# Designing a nanobody against Corynebacterium alkylhydroperoxidase

The target is alkylhydroperoxidase from Corynebacterium: MSIETSKTFQAAMMAADVASRGLSTRERLIVQITASRINGCTYCIDMHTEEAEDEGIDIAPVDAREELIVRFTEMGTRLADGADDAPIDEALSVLGEEDTANLIAAVAVINAWNRVGRLAGGCSSC

The starting nanobody, numbered sequentially like the target rather than by an antibody scheme: DVQLQASGGGSVQAGGSLRLSCVASQNVSSFPLLGWYRQVPGSQRERVALIFLFLPKYAGSVEGRFTISRDNAKNSIYLQMNNLKPEDSAVYYCRAEDKSDYWGQGTQVTVSS

A model of the two together, with the target as the first chain:
């Protein structure tokens, strides 16, 4: 059973989702699936895995750029005390400012969806 | 146990419209994933449209022509299909997912040239 958030919040989340699509489809799916696995959003994992299959995309990282995207996403998702911020400097150097900004947006937005999916969709007794 | 009943299929000429309905035995707001899938004989079932909580998403082949929606008061989800093409001919199945996965019985859509 899911809990309905406010209409204003829903509209803002949908706008943020559209605004966070600056990466290629492949790179976006890498971010979305990596973060969703870490956050345990089963609905998010299933939805994005189906999308990858529909597009014929195997999201296993195949080069140093994609490995960095995975590490950046892991760091940006966990945000634990003492987390290694090295991927941030590395992203600026390897991806450049525009792609790093797109990566930040993608990480932030999928993490928000993971929280909404877990919190709003997880109530078994509602 | 959740039961889903799909209806609204039929025959229509290319360029026409149909609206599919799916009535649930429980409140549709209970399901984080709601969707419509379609299947042509001999092929795998393909995703047409879904709602993740409040976010609709569409297959590229139907984007701009189809609209998924729900009416919580009527425990229903809908698929409005406009500008239908012969390639849209299939059995359409509604789906609802929480911890379990529930499917409607299907409704046939036939689009003639």
């Amino acid at each position: 059973m899911s809990i309905e958030t406010s209409k204003t919040f829903q509209a803002a989340m949908m706008a943020a989702d559209v605004a966070s699509r600056g990466l290629s489809t492949r790179e976006r799916l890498i971010v979305q699936i990596t973060a969703s696995r870490i956050n345990g959003c089963t609905y998010c994992i299933d939805m994005h895995t189906e999308e990858a299959e529909d597009e014929g995309i195997d999201i296993a990282p195949v080069d140093a750029r994609e490995e960095l995207i995975v590490r950046f996403t892991e760091m940006g998702t966990r945000l634990a005390d003492g987390a290694d911020d090295a991927p941030i400097d590395e992203a600026l150097s390897v991806l450049g400012e525009e792609d790093t900004a797109n990566l930040i947006a993608a990480v932030a937005v999928i993490n928000a969806w993971n929280r909404v999916g877990r919190l709003a969709g997880g109530c078994s007794s509602c | 146990d959740v039961q889903l009943q799909a209806s609204g299929g039929g025959s229509v000429q290319a360029g026409g419209s149909l609206r599919l309905s799916c009535v649930a035995s429980q409140n549709v707001s209970s399901f984080p994933l709601l969707g419509w899938y379609r299947q042509v004989p001999g092929s795998q079932r393909e995703r047409v449209a879904l709602i993740f909580l409040f976010l609709p998403k569409y297959a590229g082949s139907v984007e701009g022509r189809f609209t998924i929606s729900r009416d919580n008061a009527k425990n229903s989800i809908y698929l409005q299909m406009n500008n239908l093409k012969p390639e849209d001919s299939a059995v359409y199945y509604c789906r609802a997912e929480d911890k379990s996965d529930y499917w409607g019985q299907g409704t046939q859509v036939t689009v003639s040239s």

All structures and effects described here are computed predictions, not measurements, and real binding may differ.

## The CDR1 and CDR2 loops

Carrying L55R, the binder is predicted to attach to the target far less firmly than its parent, the best design so far. In the parent, CDR2 residue L55 rests against target W113. The variant has no reliable placement on the target, so its new contacts are unknown. Arginine brings a charge to a nonpolar contact, which these surroundings may not accommodate.

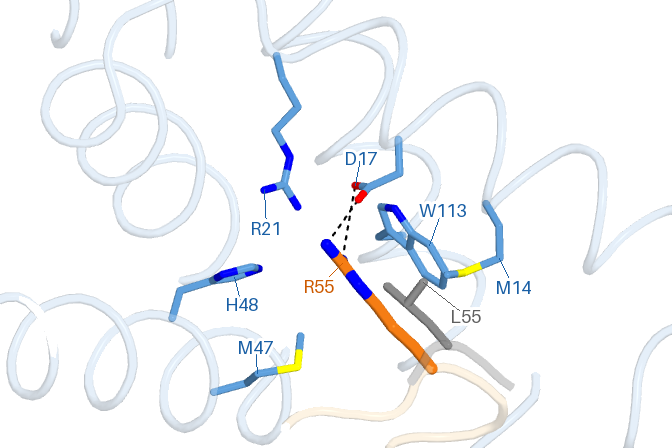
L55R near target M14, D17, R21, M47 and W113, with the old side chain in gray, the new one in orange and target residues in blue. Each close-up shows one of several predicted models, with close polar atoms joined by dashes; some don't hold up in repeat predictions, and the text doesn't count them.

P32Y probably binds far more loosely than the parent. P32, in CDR1, lies against target Y43 and G121, and with tyrosine there the model finds no convincing complex. Proline is compact and restricts the backbone, so a large aromatic replacement could both crowd the site and loosen the loop.

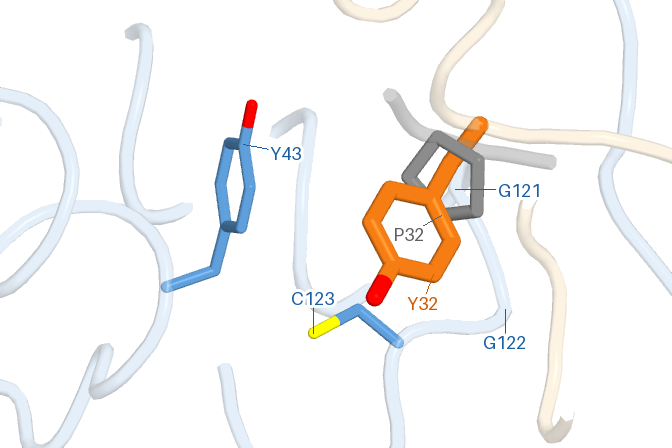
P32Y near target Y43, G121 and C123.

Judged against the parent, L33W+K57E+D98N confers greatly diminished predicted binding. The parent's L33 leans on target Y43, which also forms a hydrogen bond with binder D98 through backbone atoms. Binder K57 touches target M47 but sits near the like charges of target R21 and R28. Reversing that charge looks sensible, yet the variant's position is uncertain, and no single mutation can be blamed.

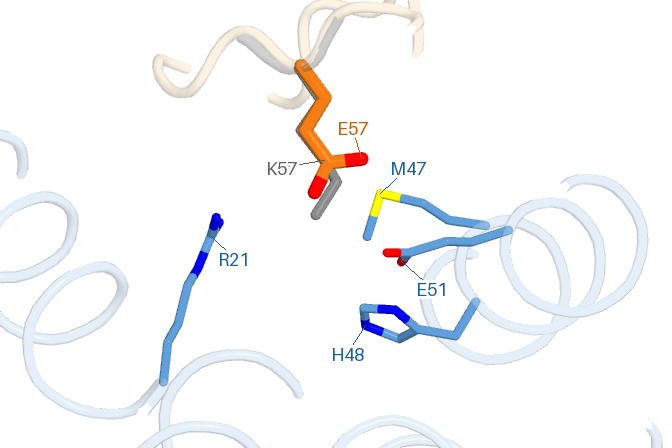
K57E near target R21, M47, H48 and E51, with the variant laid onto the earlier design's pose.

With P32I+R95K+D98S, predicted affinity falls. Besides altering two neighbors of target Y43, this variant replaces the CDR3 arginine that forms a salt bridge with target E50. Lysine keeps the charge but has less reach and fewer hydrogen-bond donors. With no dependable complex to inspect, the three effects cannot be separated.

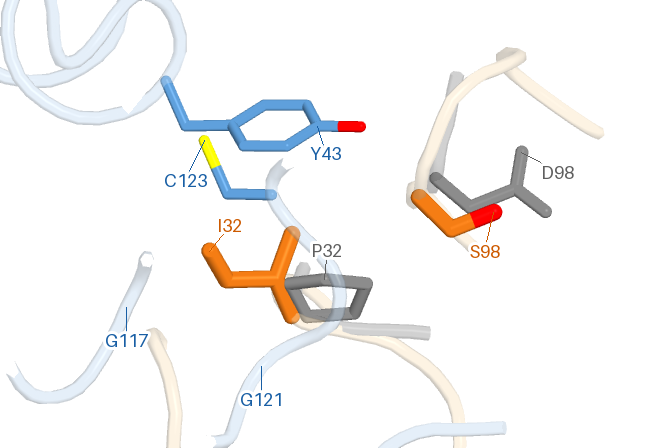
P32I and D98S near target Y43, G121 and C123.

## Around target Y43

In terms of binding, D98G presumably makes the binder superior to the parent. Glycine only grazes target Y43, giving up the backbone hydrogen bond. Binder S30 also loses its hydrogen bond to target M1, and binder K57 leaves target M47. These losses do not explain a gain, but removing a negative charge may help on a face that includes target D46 and E50. D98G is carried forward.

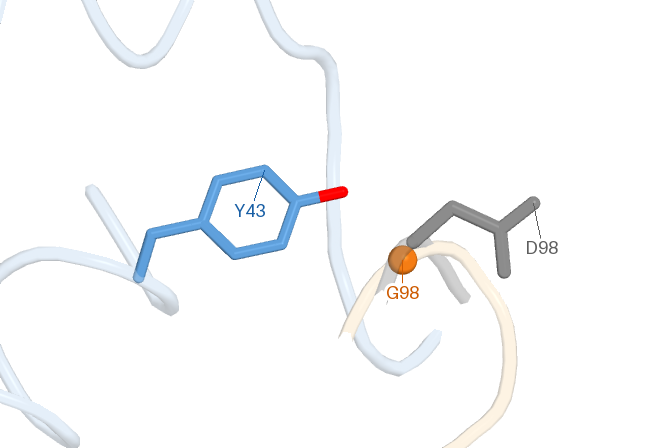
D98G beside target Y43.

Carrying L33W alone, the binder is expected to attach far less firmly. L33 in the new parent contacts target Y43 and M47, whereas the tryptophan variant settles into no clear position. The larger ring may be hard to fit while the rest of the interface stays as it is.

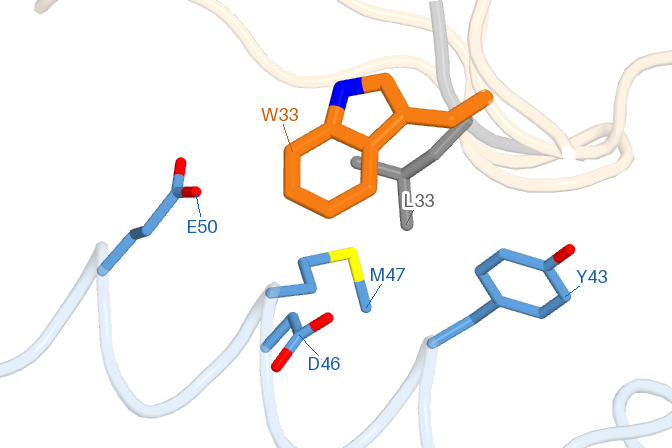
L33W near target Y43, D46, M47 and E50.

## CDR2 and the charged contacts

L55R, now on the G98 parent, again probably binds far more loosely. The leucine it removes touches both M14 and W113 of the target, and once more no trustworthy complex emerges. The change in CDR3 is evidently not enough to make arginine acceptable here.

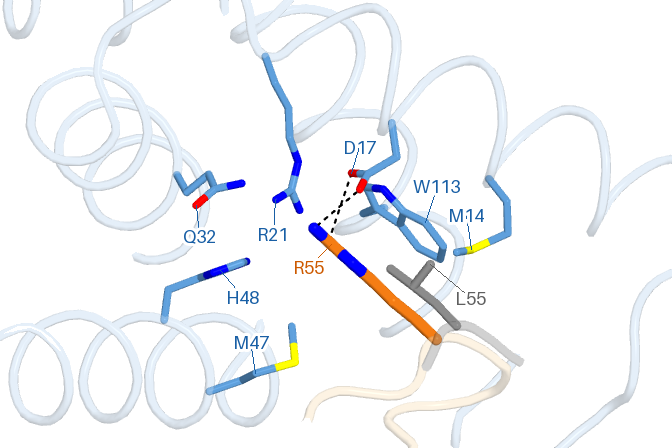
L55R near target M14, D17, R21 and W113.

Judged against the parent, L55R+E97R+G98N confers essentially no change in predicted binding. R55 keeps contact with target W113 and forms a salt bridge with target D17, although it lies near the positive target R21. Binder E97 sat beside the like-charged target D46, and R97 turns that repulsion into a salt bridge. N98 only brushes target Y43, while binder K57 gains a salt bridge with target E51. Since L55R alone fares so poorly, the CDR3 pair appears to compensate for it. The parent stays.

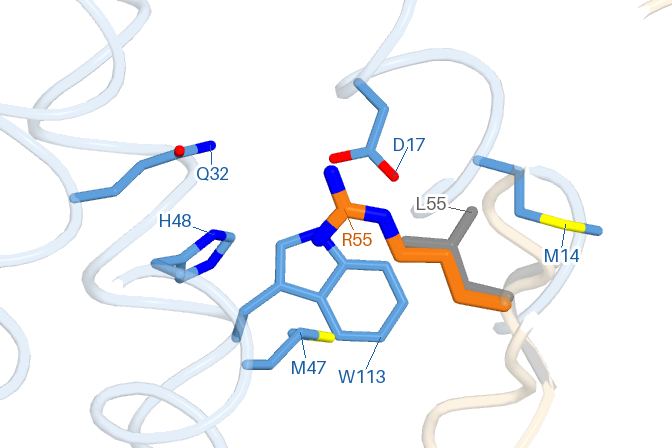
L55R near target M14, D17, M47 and W113.

With L50P+F52H+L55N, predicted affinity falls steeply. These CDR2 residues cover a largely nonpolar patch: L50 meets target M47, F52 meets target C44, M47, W113 and G117, and L55 meets target M14 and W113. The variant cannot be placed with confidence. Histidine and asparagine are more polar, and proline may distort the strand, so any of them could contribute.

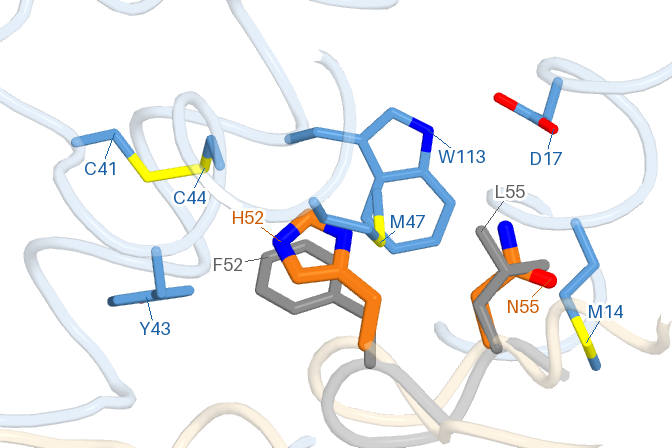
F52H and L55N near target M14, C44, M47 and W113.

P56G presumably makes the binder far inferior to the parent. P56 hardly reaches target M14, and glycine makes no lasting contact. Binder L55 shifts from target M14 to D17, and the framework rearranges: Y37 stops packing against target E50, while R47 trades a hydrogen bond to the target M47 backbone for a salt bridge with target D54. Glycine's flexibility may unsettle CDR2, though these exchanges do not clearly account for so large a drop.

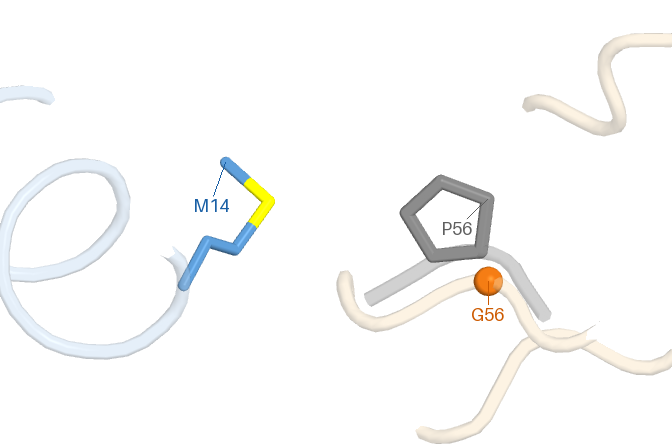
P56G beside target M14.

Carrying P56I+E97R+G98N, the binder is predicted to attach more firmly. I56 has no persistent target contact, and N98 just skims target Y43. R97 again replaces repulsion from target D46 with a salt bridge, and also lies against target Y43. Elsewhere, binder L33 reaches target D46, F54 reaches target V116, and K57 pairs with target E51. The charge reversal is the most obvious explanation, but it is not tested alone. All three mutations enter the parent.

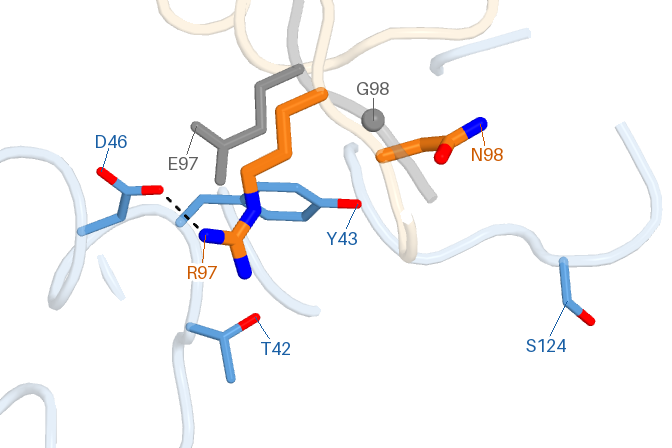
E97R and G98N near target Y43, D46 and S124.

## The nonpolar patch and its edges

F54S+R97H+N98I probably binds far more loosely than this new parent. Binder F54 spreads across target Q10, M13, M14, W113 and V116, a surface serine is too small to cover. Histidine, mostly uncharged, is a poor substitute for R97 opposite target D46, and N98 has little contact to lose. The variant's placement is unresolved, so these remain inferences.

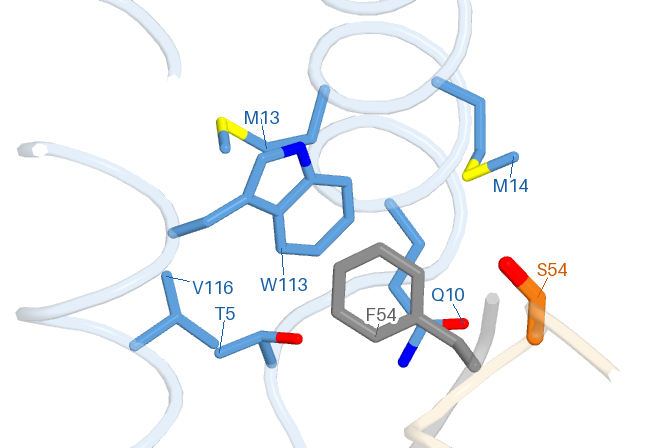
F54S near target Q10, M13, M14, W113 and V116.

Judged against the parent, L50F+L53I+R95E confers much weaker predicted binding. F50 retains the contact with target M47, and I53 adds target A120 to its contact with V116. E95, however, loses the salt bridges that R95 made with target D46 and E50. Binder R97 picks up target E50, binder K57 switches from target E51 to D17, and binder L33 loses target Y43 and D46. Putting an acid opposite acids is the likeliest cause, although the other mutations may contribute.

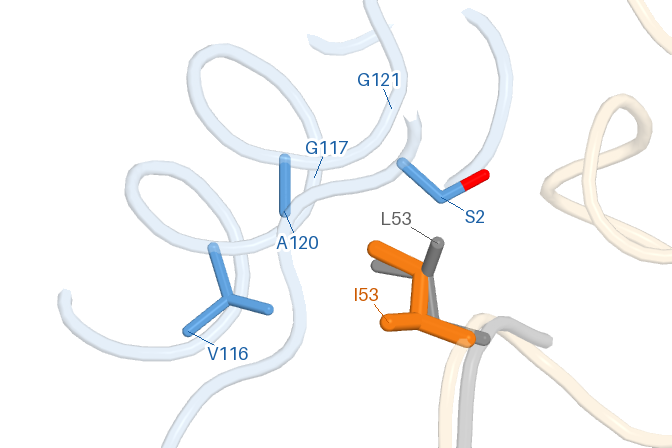
L53I near target V116, A120 and G121.

With L55I alone, predicted affinity drops sharply. Isoleucine still touches target W113, but binder F52 loses that same residue and binder L33 loses target D46. Isoleucine branches closer to the backbone than leucine and may displace its neighbors. Being nonpolar is apparently not sufficient at this position.

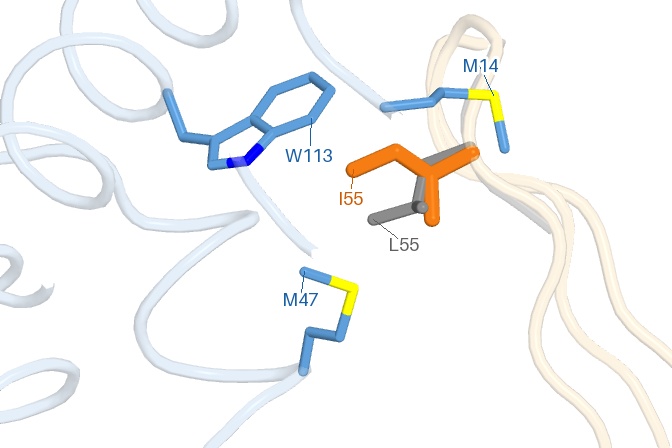
L55I near target M14, M47 and W113.

N98V presumably leaves the binder inferior to the parent. Where asparagine scarcely touched target Y43, V98 makes a backbone hydrogen bond to it. Binder S30 gains contact with target M1, while binder L33 loses target D46. The contacts do not readily explain the decline, a reminder that an added hydrogen bond need not improve a design.

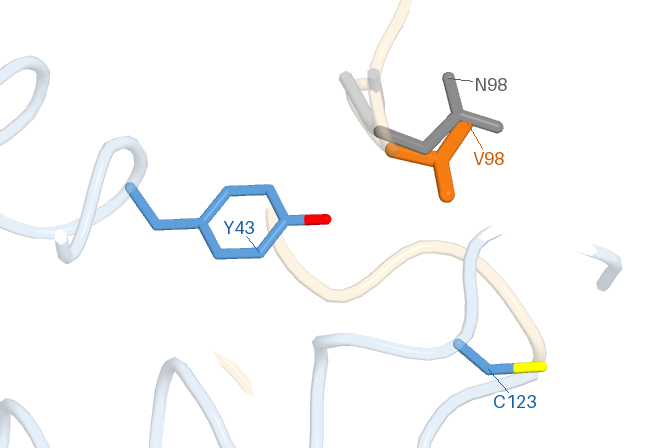
N98V near target Y43 and C123.

Carrying S29T, the binder is expected to attach about as firmly as the parent. Threonine preserves this CDR1 position's hydrogen bonds to target S2, which involve the backbone and seem indifferent to an extra methyl group. Binder K57 loses its salt bridge with target E51 at no evident cost. The parent keeps S29.

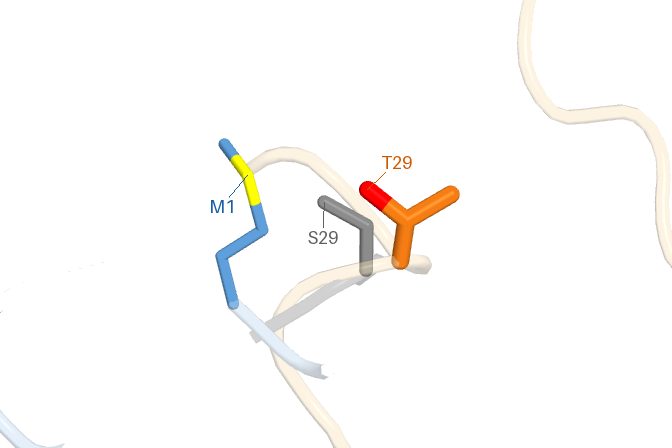
S29T beside target M1.

S30W+F54K+N98I probably binds far more loosely than the parent. Binder S30 makes only glancing contact with target M1, S2 and C126, and N98 with target Y43. F54K, by contrast, replaces a broadly packed ring with a charged chain among target M13, M14 and W113. No credible complex results. Both variants that remove F54 fare very poorly, but both also carry N98I, so the ring's importance is inferred largely from its contacts.

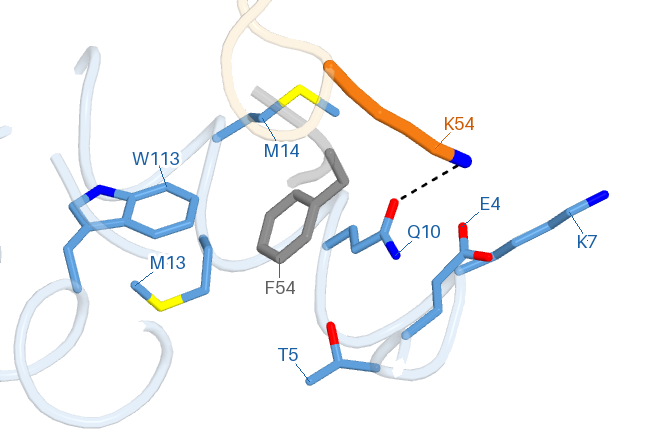
F54K near target Q10, M13, M14 and W113.

## From target D17 to E50

Judged against the parent, L33W+L55R+K57E confers greatly improved predicted binding. W33 keeps leucine's contacts with target Y43 and D46 and extends to M47 and E50. R55 lies along target M47 and W113 and forms a salt bridge with target D17. E57 gives up lysine's bridge to target E51 but pairs with target R21, which lysine repelled. Like charges remain close, R55 to target R21 and E57 to target D17, yet each now has an opposite partner too.

Binder L53 also gains target A120 and G121, and R97 hydrogen-bonds to target S124, while F52 loses target C44 and W113 and R95 loses target D46. All three mutations appeared earlier in variants that fared very poorly. They may need one another, the parent's I56, R97 and N98, or both. The set is carried forward together.

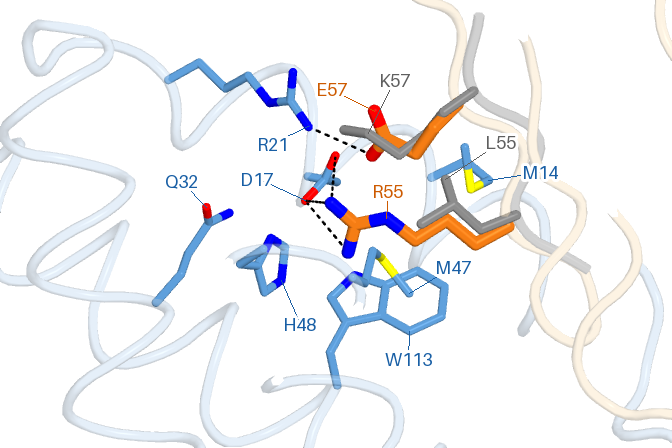
L55R and K57E near target D17, R21, M47 and W113.

With S30R+W33L+S100G, predicted affinity falls a long way. R30 rests on target M1, and position 100 in CDR3 has no stable contact before or after. Leucine at 33 keeps only target Y43, surrendering D46, M47 and E50. Binder F52 and R95 recover their earlier contacts, while L53 loses target A120 and G121 and binder R47 stops packing against target M47. This reversal suggests that W33 supports the parent's arrangement, though it is not the only change. The parent stays.

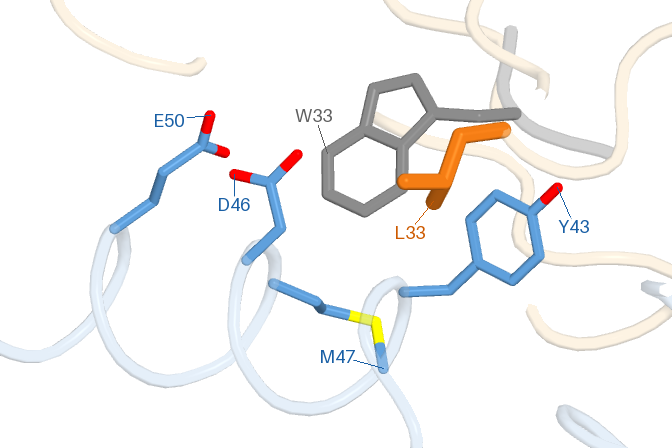
W33L near target Y43, D46, M47 and E50.

## The whole interface

The best design differs from the start by L33W+L55R+P56I+K57E+E97R+D98N. It is predicted to bind far better, with a confidently modelled interface.

Its sequence is: DVQLQASGGGSVQAGGSLRLSCVASQNVSSFPWLGWYRQVPGSQRERVALIFLFRIEYAGSVEGRFTISRDNAKNSIYLQMNNLKPEDSAVYYCRARNKSDYWGQGTQVTVSS

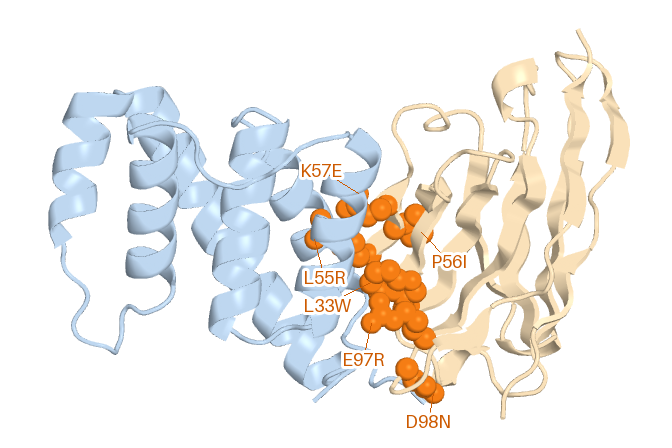
The final complex, with the target in pale blue, the binder in pale orange and the side chains that differ from the start as orange spheres.

The predictions favor a nonpolar center flanked by matched charges. In the center, binder L50, F52, L53 and F54 cover target M13, M14, M47, V116 and their neighbors, with F54 also against target W113. Aromatic rings at 52 and 54 appear well suited, while compact P32 and broad W33 sit against target Y43.

On the acidic flank, the predictions favor arginine at binder positions 47 and 95 facing target E50, supported by a hydrogen bond from binder Y37, and at 97 facing target D46. On the other flank, they favor binder R55 and E57 opposite target D17 and R21. W33 and R55 are favored only in combination with other changes, since each is strongly disfavored when added alone to an earlier parent.

They argue against acidic residues in CDR3 near target D46 and E50, small or polar replacements for the CDR2 rings, tyrosine at 32, isoleucine at 55, glycine at 56 and valine at 98, where glycine or asparagine appears in the better designs. Several of these preferences rest on grouped mutations, so they are best applied to the interface as a whole.